Interviewer: Which residue stands out at this site?

Designer: A tryptophan, partway along a target strand that the binder pairs with, backbone to backbone. The target is a bacterial DUF3574 domain-containing protein. All structures and binding effects here are computed rather than measured, and may be mistaken.

Interviewer: The target sequence is: MTKELAEQLGARKNASTLLVLFIPSVDRYGVAIDQDAWVERALSFLGSAFGGATAFPQAKGVWRDDGRNAELVFDAPVIVNCYTSETLIEQEIDSLRAFLLEMGSETRQGAVGLVIDRDYLEIEFPLENDPHG

The starting minibinder is: GERVVFDDVGLALVDIDLSRDSVTVTLENLETGEERTVTAEVELDEDRSRSWRFYVFADQNGDIMALLLLPDSGPAILINVNTGEVRVLASAR

Predicted complex (target, then binder):
Amino acid sequence: MTKELAEQLGARKNASTLLVLFIPSVDRYGVAIDQDAWVERALSFLGSAFGGATAFPQAKGVWRDDGRNAELVFDAPVIVNCYTSETLIEQEIDSLRAFLLEMGSETRQGAVGLVIDRDYLEIEFPLENDPHG
Amino acid sequence: GERVVFDDVGLALVDIDLSRDSVTVTLENLETGEERTVTAEVELDEDRSRSWRFYVFADQNGDIMALLLLPDSGPAILINVNTGEVRVLASAR
Repeated sequence: MTKELAEQLGARKNASTLLVLFIPSVDRYGVAIDQDAWVERALSFLGSAFGGATAFPQAKGVWRDDGRNAELVFDAPVIVNCYTSETLIEQEIDSLRAFLLEMGSETRQGAVGLVIDRDYLEIEFPLENDPHG
Repeated sequence: GERVVFDDVGLALVDIDLSRDSVTVTLENLETGEERTVTAEVELDEDRSRSWRFYVFADQNGDIMALLLLPDSGPAILINVNTGEVRVLASAR
């Protein structure tokens, strides 16, 4: 349906698979990172790999971690949406992994979250002298 | 639980209730004191972690959006706080 309209407009139909990144505001110790720079890097990466992305104004977040006796933890990430396809995600999976590992490592995160399509996923970054941390 | 206030958007998160087949979020409008309960149908494992993450942000239209994330590859649930519309981004097809 929408592909016929796109052809009539001379437009390309956008893909339907959602990729969401969460750009942190602080490191694992609560120390501020250069969030604006990382938002720019995320937009540049996603634009190059997947054809485009949108960053929203900084979110306000709260989360509950069972491992912290149900204490609430607050953060302020920038949410970045990217519409793409499963095929392109498969093609770019190594570069996506590399970006997430670079961000998590350089900004000293305990974990980096993302949404692919419908699933929330986390990549953990344990400390070097704590294989389970 | 603990009520979480988001002053800059006039909203408080009052409660999140997770069950096998539903997630219920209770929100309060800080100007009126009115509470709104939003329920999404989900399919969750009964022995999953009870951790969650809740984010509030403005979309491009100025609507207040809430995103509820359930870890361990659980669903992402998007709520338009202004309209009450709920979309489960996970797996209900």

How do they meet?

Designer: Binder W52, F54 and V56 make backbone hydrogen bonds with target R64, V62 and K60, flanking that tryptophan, W63. Binder G74 and A76 pair with a second stretch, at target Y120 and R118. We compare each trial with the parent sequence, the best binder so far.

Interviewer: In which direction does R53→Y push predicted binding?

Designer: Downward. The arginine lies against target W63, hydrogen-bonds to Y120 and forms a salt bridge with E122. Tyrosine still touches both rings but offers E122 only a neutral hydrogen bond, so the positive charge probably matters.

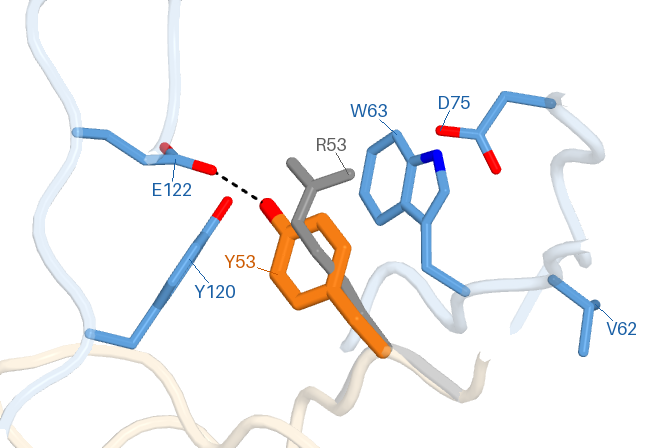
R53→Y near target W63, Y120 and E122, with the old side chain gray, the new one orange and target residues blue. The close-ups each come from a single predicted structure, whose polar contacts are dashed; the text follows the consensus of the predictions, so the two can differ.

Interviewer: In what direction, if any, would V9→F move modelled binding?

Designer: Upward. This loop valine has no consistent contact with the target, whereas phenylalanine reaches target K60. A lysine's long hydrocarbon stem is a reasonable surface for a ring, which may explain the gain. V9→F enters the parent sequence.

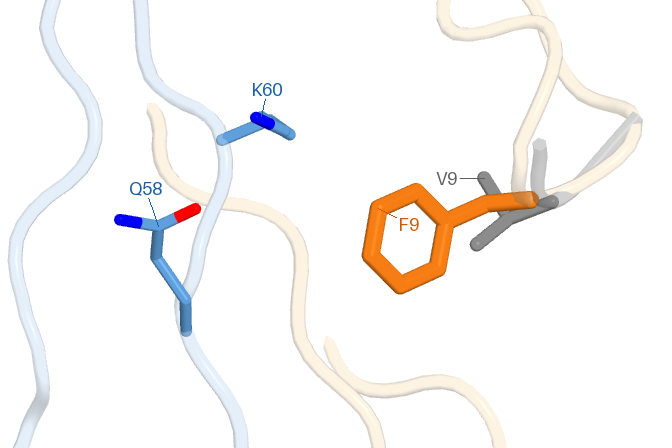
V9→F beside target Q58 and K60.

Interviewer: Assuming the V4→F variant were built, would it beat the parent sequence?

Designer: Probably not; it is predicted to fall short. In the binder's first strand, either side chain rests on target V62 and F74. The ring finds no new partner, so valine may already be a suitable size.

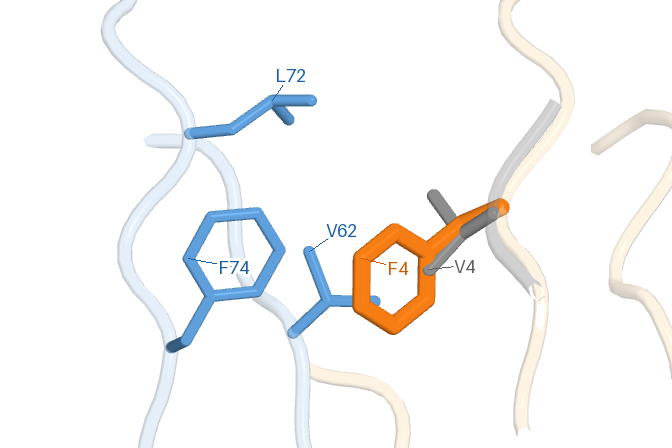
V4→F with target V62, L72 and F74.

Interviewer: For deciding what to keep, should V56→D bind worse than the parent sequence?

Designer: Yes, far worse in the prediction. The valine's backbone pairs with target K60, and with aspartate the binder has no reliable placement. Aspartate is a poor strand former and costly to bury, so it may disrupt the pairing strand.

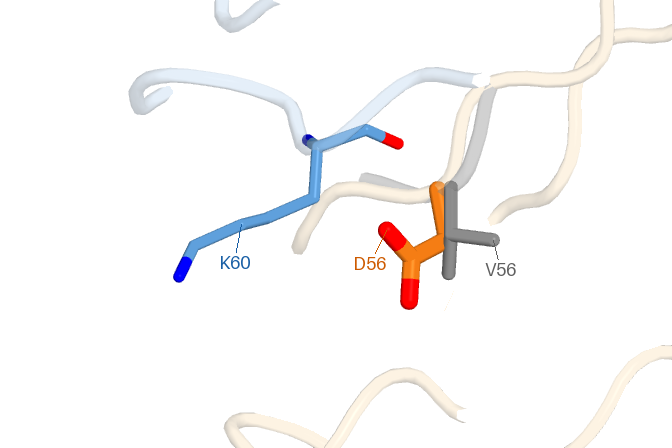
V56→D near target K60.

Interviewer: Which way does L69→W/P71→V push computed binding?

Designer: Steeply downward. Binder L69 sits against target F22 and Y120, while P71, in the following loop, brushes Y120. The double mutant yields no trustworthy complex, and this trial alone cannot divide the blame.

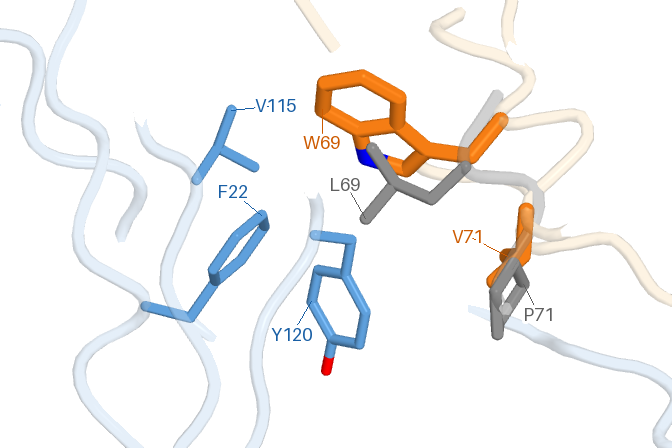
L69→W/P71→V near target F22, V115 and Y120.

Interviewer: Would A58→Y/A92→N move predicted binding, and if so, which way?

Designer: Upward, and both mutations are carried forward. Binder position 58, in the pairing strand, only grazes target F56 and P57 before and after. Position 92, near the chain's end, has no steady contact either way. The contacts don't explain the gain, and neither mutation can claim it alone.

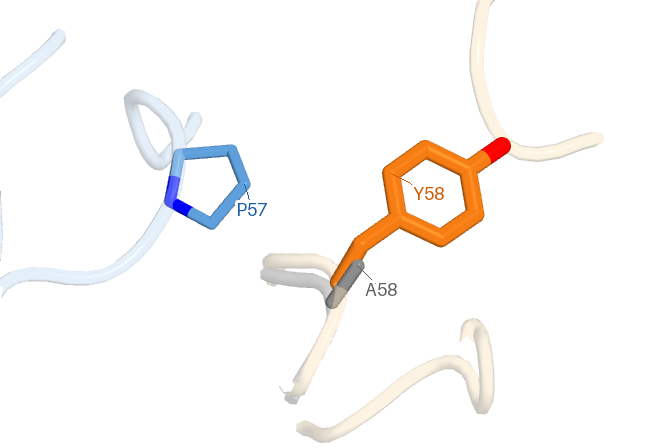
A58→Y beside target P57.

Interviewer: If F57→Y were built, would it outdo the parent sequence?

Designer: Probably not; the prediction has them even. Both rings lie against target F56, A59 and I79, so this hydrophobic patch seems to tolerate the hydroxyl without rewarding it. The phenylalanine stays.

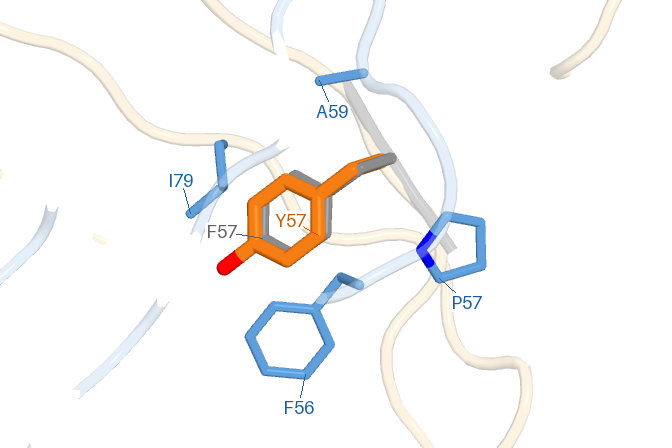
F57→Y among target F56, P57, A59 and I79.

Interviewer: Should we expect A90→E to bind worse than the parent sequence?

Designer: Yes, predicted binding is much worse. The alanine, in the binder's last strand, lightly touches target D117 and R118. Glutamate gains a backbone hydrogen bond with R118, but the whole binder shifts. Binder Y58 and L68 find new contacts, while W52, R53 and Y55 lose their packing against target L72, Y120 and F22, respectively. The longer side chain may not fit the original arrangement.

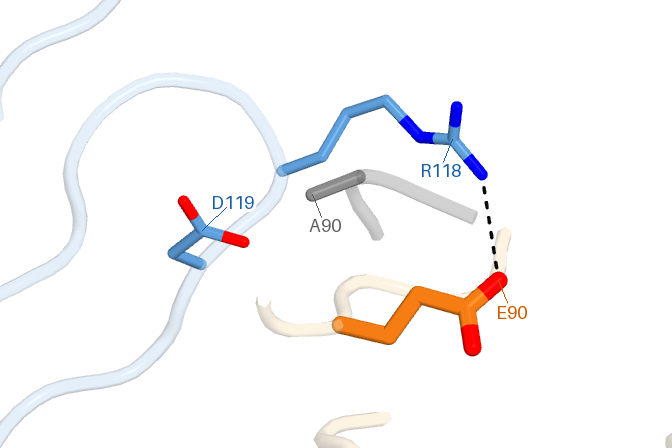
A90→E near target R118 and D119, with the old binder laid onto the new pose.

Interviewer: In which direction does L69→W alone push modelled binding?

Designer: Sharply downward. Tryptophan keeps the leucine's contacts with target F22 and Y120 and adds V115, but touching more does not mean fitting better. It is probably too bulky here, and could by itself account for the earlier loss with P71→V.

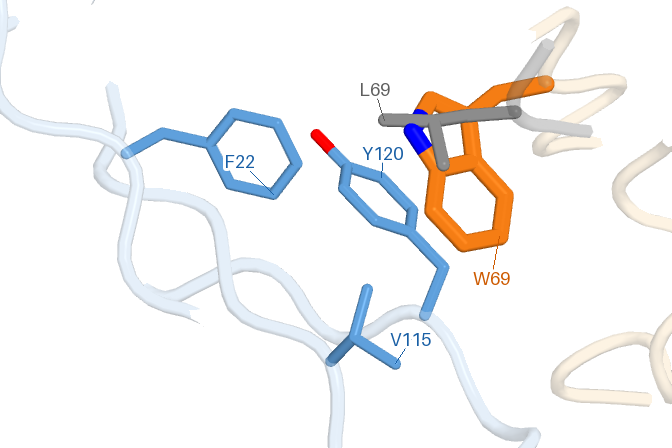
L69→W against target F22, V115 and Y120.

Interviewer: Where, if anywhere, would F57→L/A90→V move computed binding?

Designer: A long way down. The mutations remove the ring from target F56, A59 and I79 and put a branched side chain near target D117 and R118. No dependable pose emerges, and either change, or both, could be responsible.

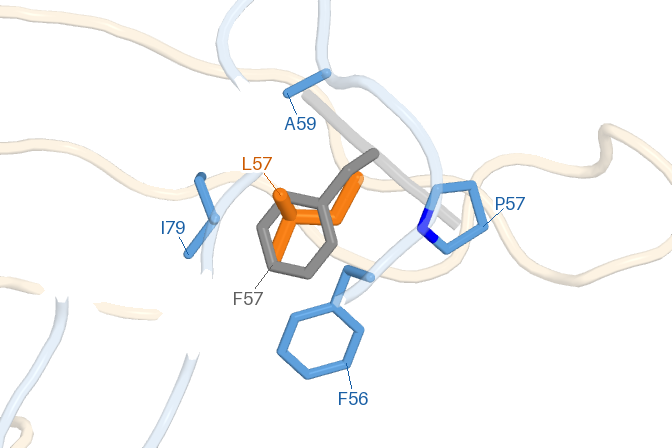
F57→L with target F56, P57, A59 and I79.

Interviewer: Assuming S51→A were made, would it beat the parent sequence?

Designer: Probably not; they are predicted to be level. This loop serine touches target D65 and hydrogen-bonds to the backbone of D66. Alanine only skims target R64 and D65, while binder D59 gains contact with target F56. The hydrogen bond looks dispensable, but with no improvement, serine remains.

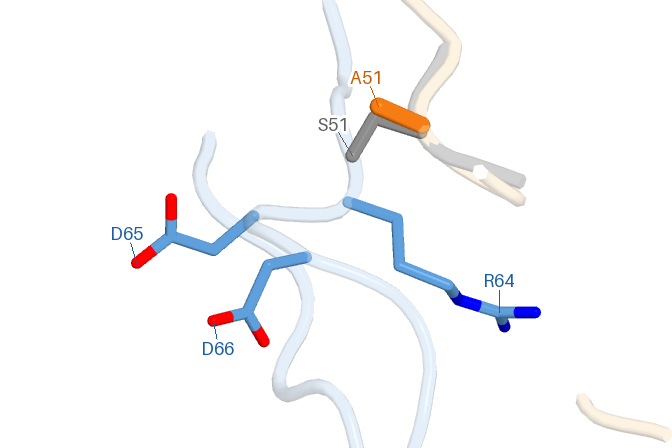
S51→A beside target R64, D65 and D66.

Interviewer: Is A76→E one to drop for weaker expected binding?

Designer: Yes, it is predicted to be far weaker. In the current parent sequence, this strand alanine just grazes target R118. Glutamate reaches target V115 and Y120 and hydrogen-bonds to the Y120 backbone. Burying a charge against those largely nonpolar side chains plausibly costs more than the bond repays.

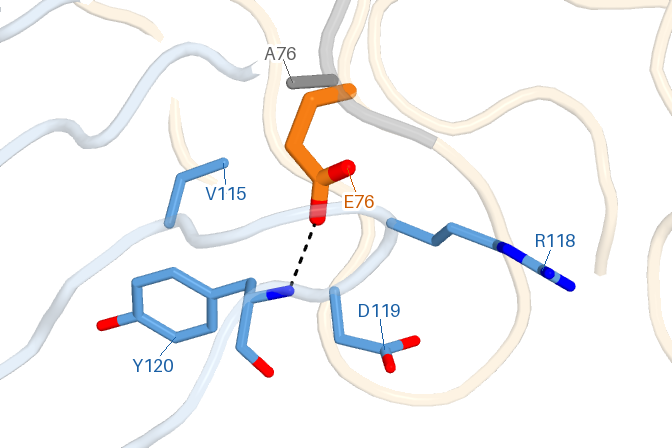
A76→E among target V115, R118, D119 and Y120.

Interviewer: Which way does A90→Q push predicted binding?

Designer: Strongly downward. Where alanine lightly touches target D117 and R118, glutamine makes backbone hydrogen bonds with R118 and Y120, and the binder shifts again. Despite some new contacts, binder W52 leaves target W63 and L72, and binder R53 loses its hydrogen bond to Y120. Since neutral glutamine fares like glutamate, size is a likelier problem than charge.

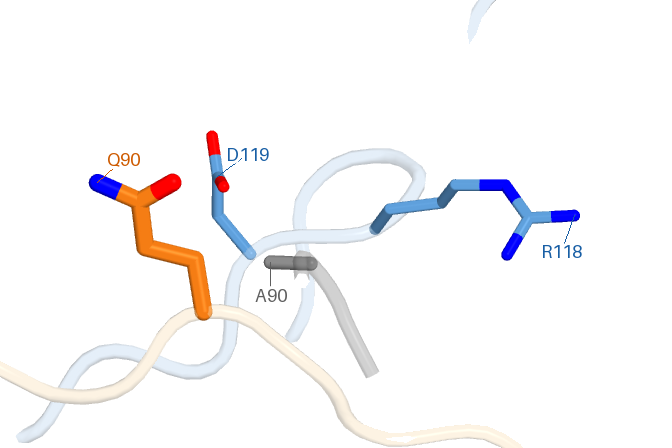
A90→Q near target R118 and D119, with the old binder laid onto the new pose.

Interviewer: In what direction, if any, would F6→L/R50→Y move modelled binding?

Designer: Downward. Binder F6 covers target K60 and V62, whereas leucine hardly reaches K60. The backbone hydrogen bond between binder R50 and target D66 gives way to a glancing touch. Binder S51 also loses its bond to D66, and W52 its packing with target R64 and L72. Both regions loosen, so I can't single out either mutation.

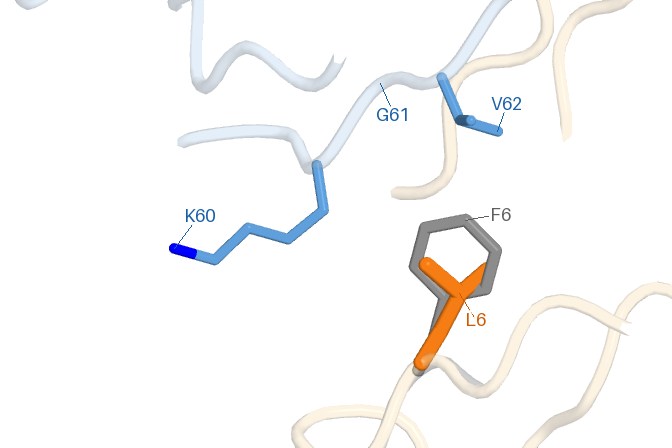
F6→L with target K60, G61 and V62.

Interviewer: Would a D59→H variant outperform the parent sequence?

Designer: Probably not; it is expected to bind less well. Either residue, at the end of the pairing strand, only brushes target F56. Elsewhere, binder E2 loses target L72 and binder P71 loses target Y120. The local contacts don't show why.

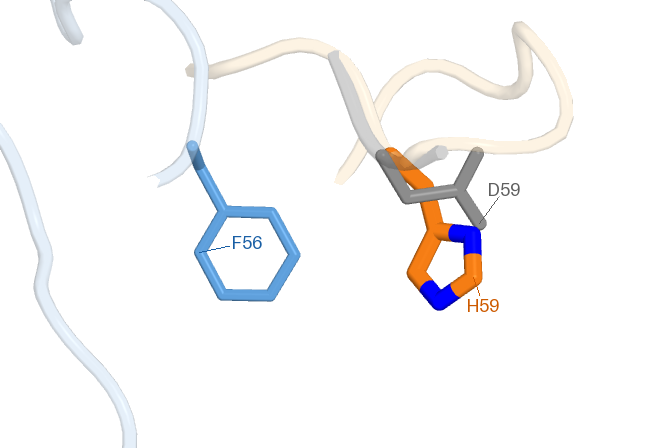
D59→H beside target F56.

Interviewer: Should P75→V bind worse than the parent sequence?

Designer: No, it is predicted to bind better, and it joins the parent sequence. The residue's own slight contact moves from target R118 to Y120. Binder G74 regains the backbone bond with Y120 seen at the start, and binder P71 and L89 pick up target E122 and L18. In exchange, binder W52 loses target L72 and R53 loses target Y120. Valine suits a strand better than proline, which may help this edge pair up.

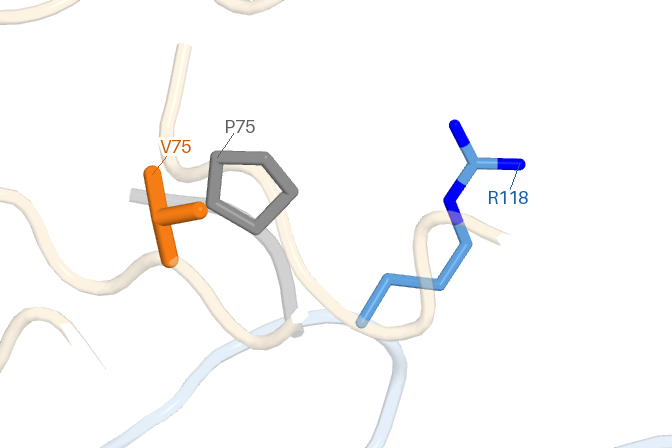
P75→V near target R118.

Interviewer: In which direction does Q60→F/G74→F push computed binding?

Designer: Downward. At binder loop position 60, the ring adds target T54 to the existing F56 contact. At binder position 74, it reaches target V115 and R118, but the glycine's backbone bond with Y120 disappears. So do binder P71's contacts with Y120 and E122, and L89's with L18. Disturbing that edge may outweigh gains elsewhere, though the mutations aren't separated.

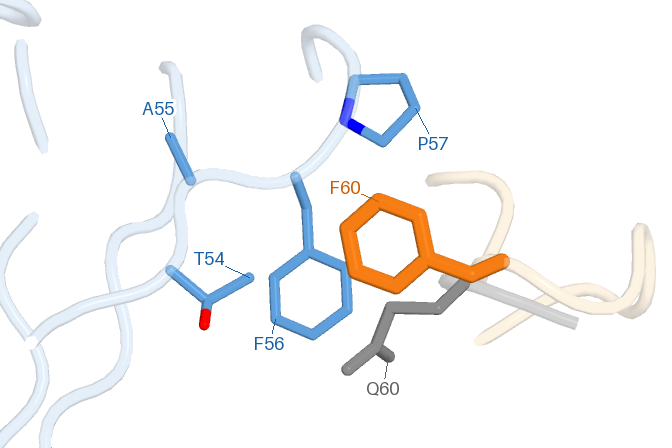
Q60→F with target T54, A55, F56 and P57.

Interviewer: Would L89→V move predicted binding either way?

Designer: No, it stays put. From the binder's last strand, both side chains touch target L18, so the shorter hydrophobic residue apparently suffices. We keep leucine.

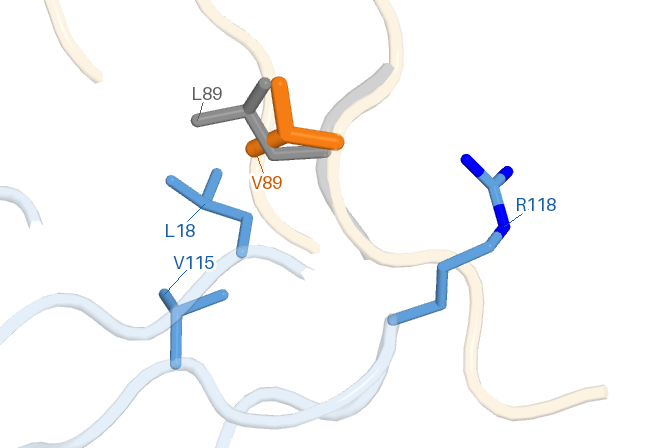
L89→V near target L18, V115 and R118.

Interviewer: Assuming F57→M were built, would it beat the parent sequence?

Designer: Probably not; the prediction puts it behind. Methionine keeps target A59 and I79 but loses F56, and binder G74's backbone bond with target Y120 goes too. Given that tyrosine holds level, this patch seems to prefer an aromatic ring.

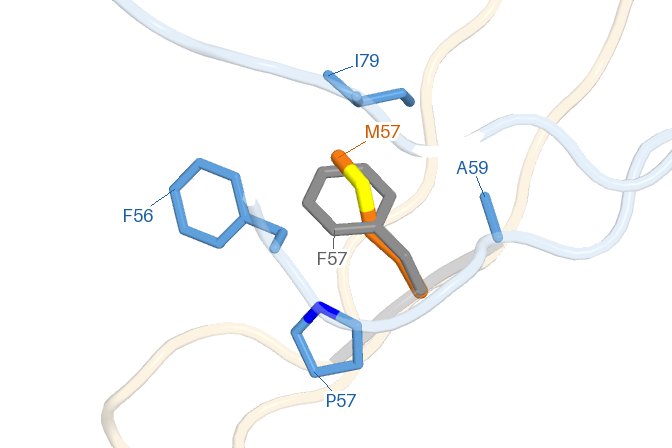
F57→M among target F56, P57, A59 and I79.

Interviewer: Which design comes out best overall?

Designer: The one carrying V9→F/A58→Y/P75→V/A92→N. It is predicted to bind far better than the start, with a confidently modelled interface.

Its sequence is: GERVVFDDFGLALVDIDLSRDSVTVTLENLETGEERTVTAEVELDEDRSRSWRFYVFYDQNGDIMALLLLPDSGVAILINVNTGEVRVLASNR

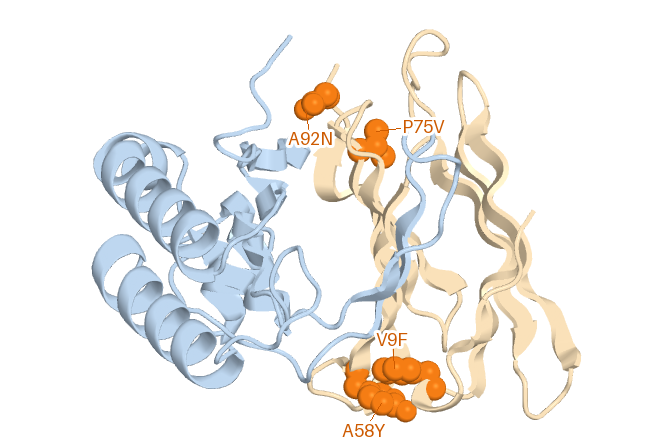
The whole final complex, with the target pale blue, the binder pale orange and side chains that differ from the start as orange spheres.

Interviewer: So what does this target want from a binder?

Designer: The predictions favor backbone pairing along two stretches: binder W52, F54 and V56 with target R64, V62 and K60, and binder G74 and S91 with target Y120 and R118. They prefer valine to aspartate at binder position 56, and to proline at 75.

Among binder side chains, they favor an aromatic ring at 57 for target F56, A59 and I79, phenylalanine at 9 for target K60, and arginine at 53 for target E122. Moderate hydrophobic residues suit position 4, against target V62 and F74, and position 69, against target F22 and Y120. Binder W52 and Y55 also make broad contacts, though no trial varies them, while 51 and 89 tolerate smaller residues.

They disfavor large rings at binder positions 4 and 69, histidine at 59, and long polar or charged replacements for the alanines at 76 and 90. Extra contacts bring no predicted benefit when they come with a buried charge or a displaced binder.